# Mutating a 64-residue minibinder against an actinomycete cupin

The target is a cupin from Actinomycetes, a member of a large family built on a small β-barrel. All structures and binding outcomes here are computed; nothing has been measured in a lab.

Target sequence: MGHVFRKGEIGRSPGGTLTFEGGRYGADVSFFLLDAEAGHGPKPHTHPYGEVFGLRSGAARFTVGDATVEAGPGDIVVAEPGEPHGFVSLGPDRLDMACIHAHGHMVTEWLPEQT

Starting binder: SEADLTPEERALFREALEQFANSPEFRLEGITFRPIPGADNPAISPEARERVVRQALDYLKNPG

A model of the two together, with the target as the first chain:
């Protein structure tokens, strides 16, 4: 049986980002629907699975592995399993981006002592 | 210290530290946080654990 989740039925992170883990419903993906102001974004981290970023509006600077790249609307960025990555919203427009995790449950792995 | 955290952040901080005390990983807001498999992880002191949990709180604010 299919599932329809209305906007108010899905959880949000403390920053207001929509968060969906599909594993409970037989979907092998999870995602964030990000709406981030300039300067916001996660510091470098990894996942045991791949992550795909699809940018719809705004711009971001990504660090993926050893590369740094700026991306804008229509661009796709990929982090491979175990690949360190992070990004920052560049502004002036808010970053509207889907962050798709290739797993039904979200797992975030921290890097040793980044501070 | 917890003094610079909102009440909601303090609850998450305490929840994570309780889990972290007995496991190399913890779960907050549906997300599992864990050390990189096979890496040396210096999060064995109380201070290091607090830093890791604060990183997780920052991630929850600015996820991706």
């Amino acid at each position: 049986m299919g599932h329809v989740f209305r906007k108010g039925e899905i959880g949000r992170s403390p920053g207001g980002t929509l968060t969906f883990e599909g594993g409970r419903y037989g979907a092998d993906v999870s995602f964030f629907l990000l709406d981030a102001e300039a300067g916001h974004g996660p510091k470098p981290h990894t996942h045991p699975y791949g992550e795909v970023f699809g940018l719809r509006s705004g711009a971001a600077r990504f660090t993926v592995g050893d590369a740094t790249v700026e991306a804008g609307p229509g661009d796709i960025v990929v982090a491979e399993p175990g690949e360190p990555h992070g990004f920052v919203s560049l502004g002036p427009d808010r970053l509207d981006m889907a962050c798709i995790h290739a797993h039904g449950h979200m797992v975030t792995e921290w890097l040793p002592e980044q501070t | 210290s917890e003094a610079d955290l909102t009440p909601e952040e303090r609850a998450l901080f305490r929840e994570a530290l309780e889990q972290f005390a007995n496991s190399p990983e913890f779960r907050l807001e549906g997300i599992t946080f864990r050390p990189i498999p096979g890496a040396d992880n210096p999060a064995i002191s109380p201070e290091a654990r607090e830093r890791v949990v604060r990183q997780a709180l920052d991630y929850l604010k600015n996820p991706g």

The starting design lays its second strand (I31 to P35) along the target's M106 to W110 stretch, with backbone hydrogen bonds from T32 and R34. Target W110 is the hub: binder F20, F26, F33, P35, I36, N41 and V52 all pack on it. R34 also forms a salt bridge with target E109, and R51 forms one with target E113. At the other end, Y59 packs on target F32, P42, H45 and T108, while N62 and P63 cover H40, G41, T17 and F32.

Each design below is compared with the running best, which at first is this starting design.

## 1. E29→Y, Y59→F, N62→S

Binding after E29→Y, Y59→F and N62→S is predicted to be weaker. Y29 packs on target R12, S13 and P14, which E29 only grazed, and S62 keeps N62's contacts with H40 and G41. F59 still packs on F32, P42 and H45 but loses T108. That loss, perhaps tied to the missing hydroxyl, is the only visible cost, and the mutations can't be separated. The starting design remains the running best.

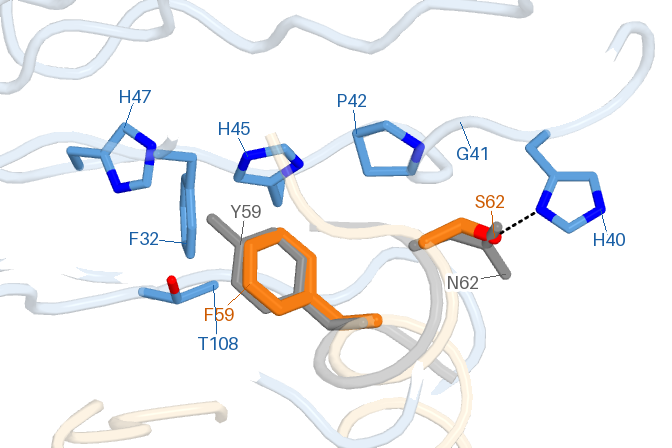
Y59→F and N62→S near target F32, H40, G41, P42, H45 and T108, with old side chains gray, new ones orange and target residues blue. Throughout, dashed lines are the polar contacts of just the one model drawn; the discussion ignores those that don't recur across predictions.

## 2. R27→Y, P42→I, Y59→F

Against the running best, the R27→Y, P42→I, Y59→F variant is predicted to lose on affinity by a wide margin. In the running best, R27 lies loosely near target E21 and the binder's own P42 near target P112 and E113, while Y59 packs firmly. The variant has no reliable modelled pose, so its new contacts are unknown. Y59→F also appears in design 1, where the drop is smaller, so the other changes probably contribute here. None is carried forward.

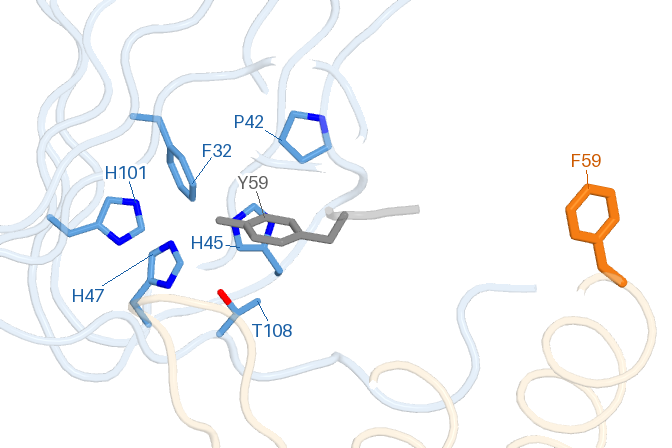
Y59→F laid onto the earlier design's pose, near target F32, P42, H45 and T108.

## 3. T32→N

It is binding to the target that is assessed for the T32→N variant, and the prediction is that it binds far less strongly than the running best. T32 sits mid-strand, its backbone bonded to target M106 and T108 and its side chain packed on V107. Asparagine's more polar side chain is probably a poorer neighbor for that valine, though the variant's pose is too uncertain to show it. T32 stays.

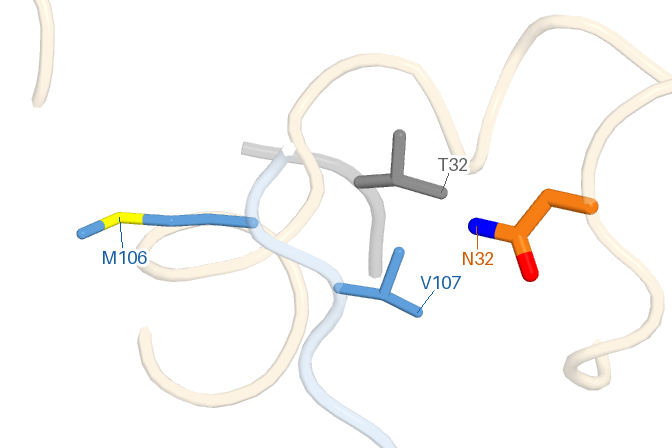
T32→N laid onto the earlier design's pose, beside target M106 and V107.

## 4. I36→L

Affinity after I36→L is predicted to stand far below that of the running best. I36 follows the second strand and packs on target E109, W110 and L111. Leucine is just as greasy and about the same size, so simple chemistry doesn't account for such a large drop, and without a dependable pose the contacts can't either. I36 stays.

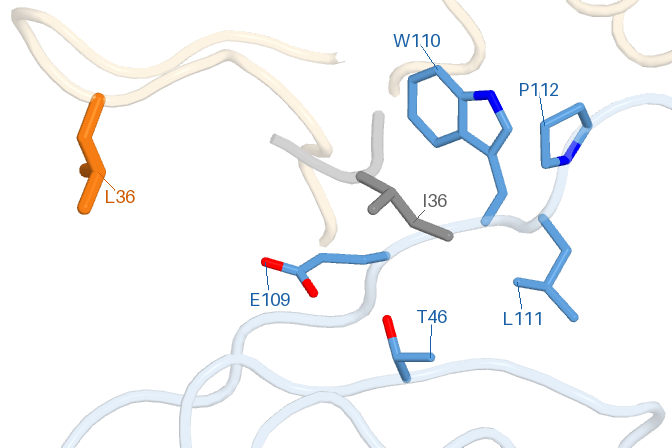
I36→L laid onto the earlier design's pose, near target E109, W110 and L111.

## 5. R51→E, D58→A, P63→Y

Binding after R51→E, D58→A and P63→Y is predicted to be far weaker. Y63 gains packing on target F32, L34, P42 and F87, plus a backbone hydrogen bond to T17. Elsewhere, N62 loses its hydrogen bond to H40, L60 loses P14, and A58 drops a slight contact with K43. R51's salt bridge with target E113 also goes; putting an acid opposite an acid likely hurts, though the mutations came together. All three are dropped.

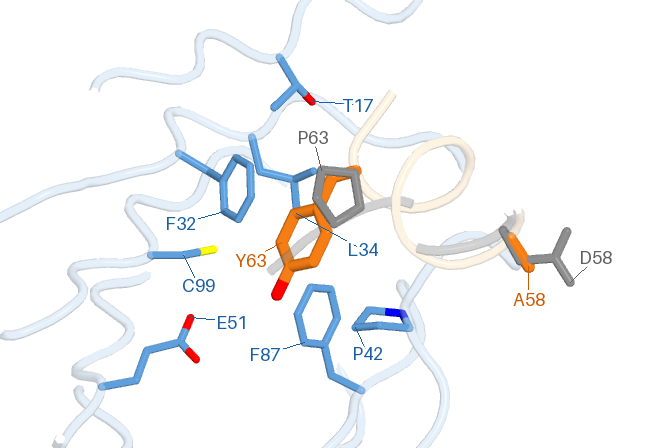
P63→Y and D58→A, with target T17, F32, L34, P42 and F87.

## 6. L12→P, E29→D, G64→P

Against the running best, the L12→P, E29→D, G64→P variant is predicted to lose heavily on affinity. None of these residues makes a strong side-chain contact: L12 and E29 skim target P14, and G64 lies lightly against a pocket that includes F32, P42 and F87. The new pose is unreliable. One plausible culprit is L12→P, since proline tends to disrupt helices and L12 is in helix 1. The running best is unchanged.

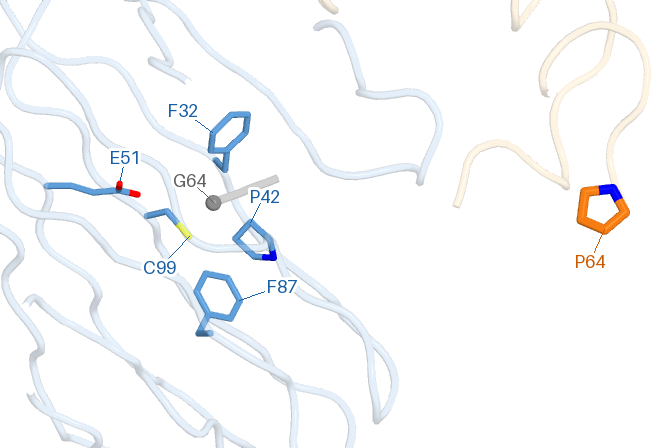
G64→P laid onto the earlier design's pose, near target F32, P42, E51, F87 and C99.

## 7. E29→I, T32→S, I36→H

For the E29→I, T32→S, I36→H variant it is again binding to the target that is assessed, and it is predicted to bind far less strongly than the running best. T32 packs on target V107 and I36 on E109, W110 and L111, while E29 does little. No trustworthy pose shows what replaces those contacts. Histidine is more polar than isoleucine and may suit W110 and L111 less well, but the blame can't be divided. Nothing is kept.

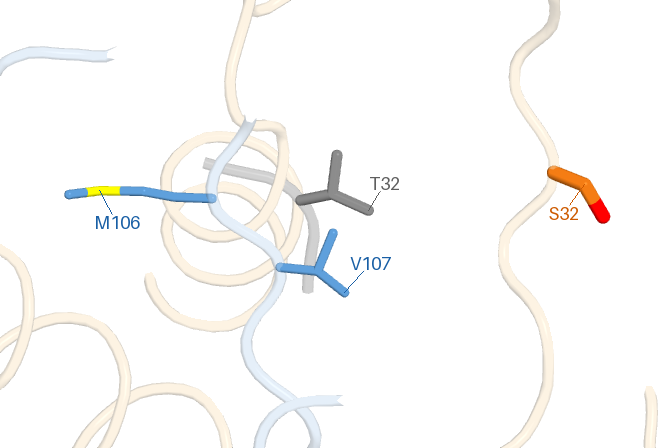
T32→S laid onto the earlier design's pose, beside target M106 and V107.

## 8. R27→E, P35→L, Q55→N

Affinity after R27→E, P35→L and Q55→N is predicted to stand above that of the running best. L35 still packs on target W110, as P35 did. N55 now packs on W110 too and hydrogen-bonds to the backbone of Q114, where Q55 made only slight contact. E27 merely grazes H105. Nearby, R51 gains T115 and A56 gains W110, while F20 loses W110 and L60 loses P14. The tighter helix 2 contacts probably help, but no single mutation can be credited. All three carry forward.

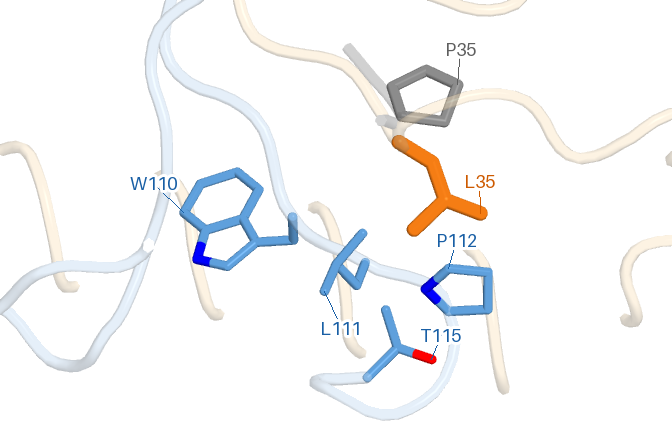
P35→L beside target W110, L111, P112 and T115.

## 9. I31→Q

Binding after I31→Q is predicted to be far weaker. I31 opens the second strand and packs on target F32 and M106, both hydrophobic. Glutamine puts a polar amide there, which is likely a poor match, although the variant's pose is too uncertain to confirm it. I31 stays.

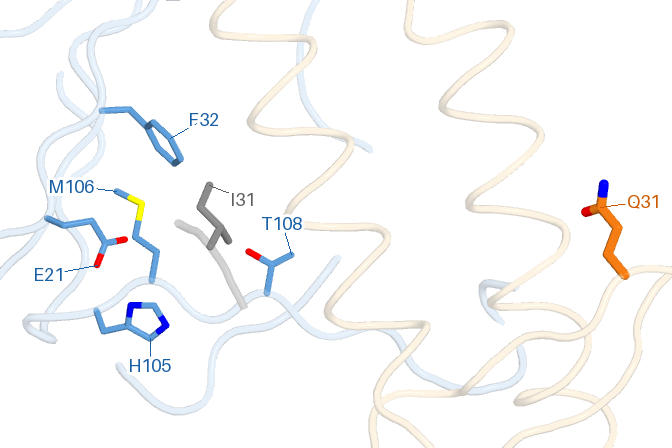
I31→Q laid onto the earlier design's pose, near target F32 and M106.

## 10. G30→Y, P63→M, G64→I

Against the running best, the G30→Y, P63→M, G64→I variant is predicted to lose on affinity, again by a large margin. P63 packs on target T17 and F32, G64's backbone hydrogen-bonds to H101, and G30 lies loosely near E21 and H105. The modelled pose can't be relied on. Swapping two glycines for much larger residues may ask for room that isn't there, but the changes are not isolated. None carries forward.

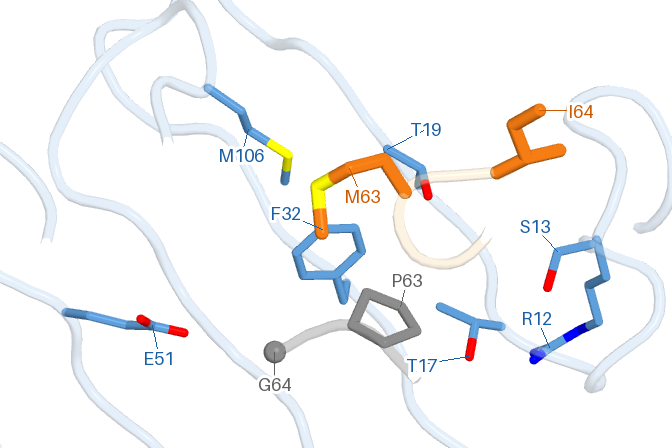
G64→I and P63→M laid onto the earlier design's pose, with target T17, F32 and E51 among the residues drawn.

## 11. F33→Y

It is binding to the target that is assessed for the F33→Y variant, and by prediction it binds much less strongly than the running best. F33 packs on target T108 and W110. Tyrosine keeps the aromatic ring and adds a hydroxyl, so that extra polar group is the likely problem, though no dependable pose shows where it goes. F33 stays.

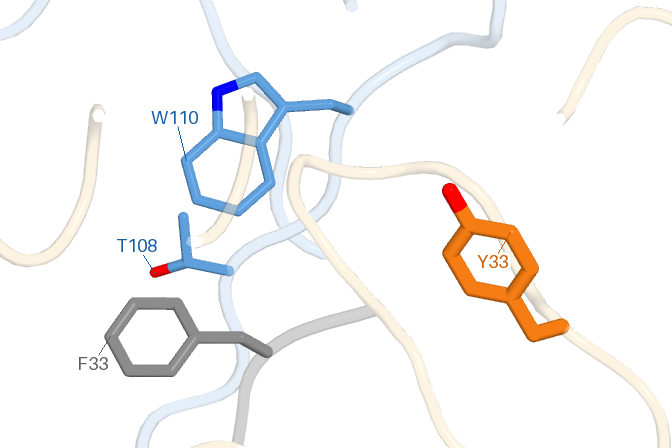
F33→Y laid onto the earlier design's pose, beside target T108 and W110.

## 12. R34→Q, N62→Q, P63→S

Affinity after R34→Q, N62→Q and P63→S is predicted to stand far below that of the running best. R34 packs on target V107 and E109 and forms a salt bridge with E109; N62 hydrogen-bonds to H40; P63 packs on T17 and F32. The new contacts can't be read with confidence. Losing the positive charge opposite E109 probably matters, but this set doesn't isolate it. All three revert.

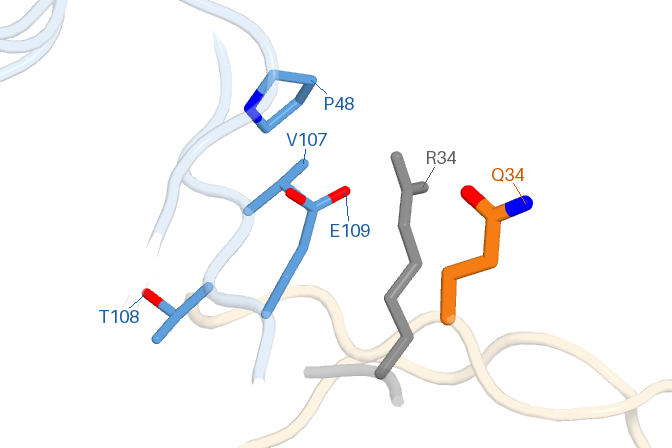
R34→Q laid onto the earlier design's pose, near target P48, V107, T108 and E109.

## 13. I31→Y

Binding after I31→Y is predicted to be far weaker. Y31 keeps I31's packing on target F32 and M106, and adds packing and a hydrogen bond to T19. However, the whole pose shifts and L35 loses W110. The bulkier side chain may be what displaces the binder, making the local gain a poor trade. I31 stays.

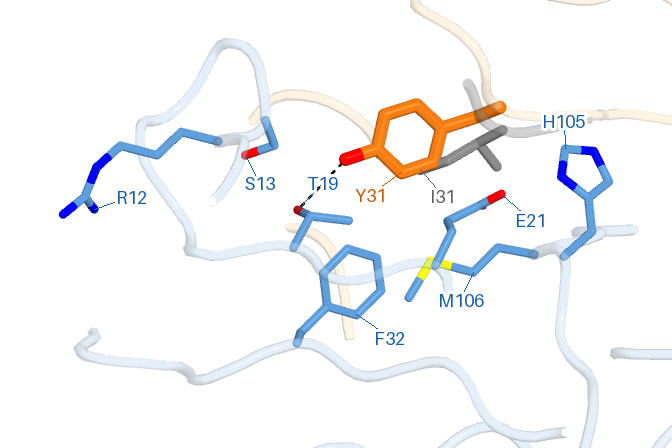
I31→Y near target T19, F32 and M106.

## 14. I36→L

Against the running best, the I36→L variant is predicted to win on affinity. This is the mutation from design 4, now alongside E27, L35 and N55. L36 packs on target E109 and L111 and keeps the backbone hydrogen bonds with W110, exactly as I36 does. The contacts therefore don't explain the gain; the changed surroundings may. L36 carries forward.

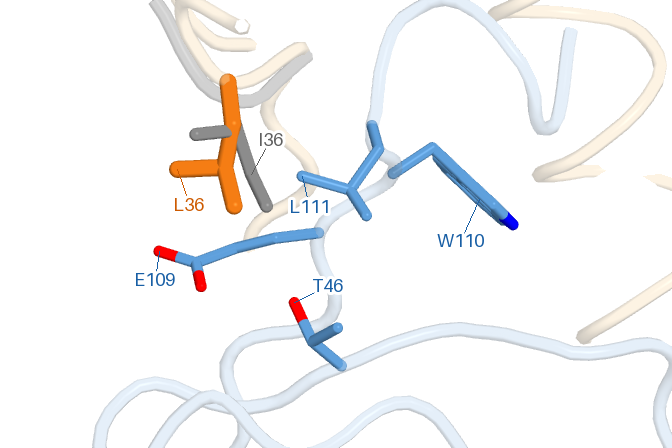
I36→L near target E109, W110 and L111.

## 15. A56→L

It is binding to the target that is assessed for the A56→L variant, which is predicted to bind far less strongly than the running best. L56 still packs on target W110, and Y59 gains W110 and a hydrogen bond to T108, while N55 gains one to K43. In exchange, F33 and V52 lose W110 and R51 loses T115. The larger side chain probably crowds its neighbors off the tryptophan. A56 stays.

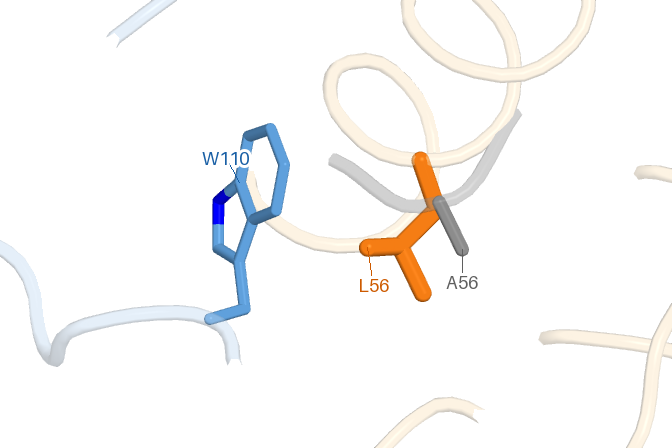
A56→L beside target W110.

## 16. R34→Q

Affinity after R34→Q is predicted to stand far below that of the running best. Q34 keeps the packing on target V107 and E109 and the backbone bonds to T108 and W110, but a hydrogen bond to E109 replaces the salt bridge. F33 and A56 also lose W110, and Y59 loses T108, while D58 gains a salt bridge with K43. Losing the charge pairing is the likeliest cause. R34 stays.

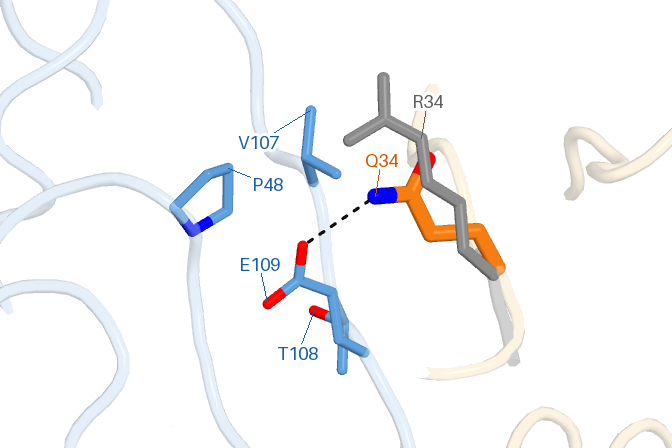
R34→Q near target P48, V107, T108 and E109.

## The overall best

The best design is the one from design 14, carrying R27→E, P35→L, Q55→N and I36→L. It is predicted to bind far more strongly than the start.

Final binder: SEADLTPEERALFREALEQFANSPEFELEGITFRLLPGADNPAISPEARERVVRNALDYLKNPG

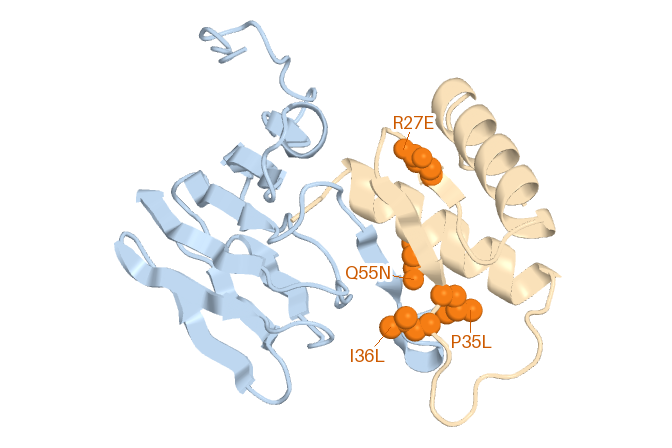
The whole final complex, target pale blue and binder pale orange, with side chains that differ from the start as orange spheres.

## What this target wants from a binder

The predictions favor a strand paired with target M106 to W110, and they are unforgiving along it. Position 31 wants isoleucine against F32 and M106: both glutamine and tyrosine fail. Position 32 favors threonine over asparagine, and serine fails only in company. Position 33 wants phenylalanine, without tyrosine's hydroxyl, against T108 and W110. Position 34 wants arginine's positive charge facing E109, since glutamine fails alone and in combination.

W110 rewards a snug hydrophobic cover. Leucine at 35 and asparagine at 55 belong to the improved set, though their separate shares are unknown. Position 56 should stay small. Leucine at 36 depends on context, failing in the starting design and helping after the changes at 27, 35 and 55.

Around H40, T17 and F32, keeping Y59, N62, P63 and G64 is the safer choice, but every change there came with others, so that advice is tentative. So is the advice to avoid an acid at 51, near E113. Above all, the predictions warn against judging a mutation by its new contacts alone: Y31 and L56 both bring some, and both cost more elsewhere.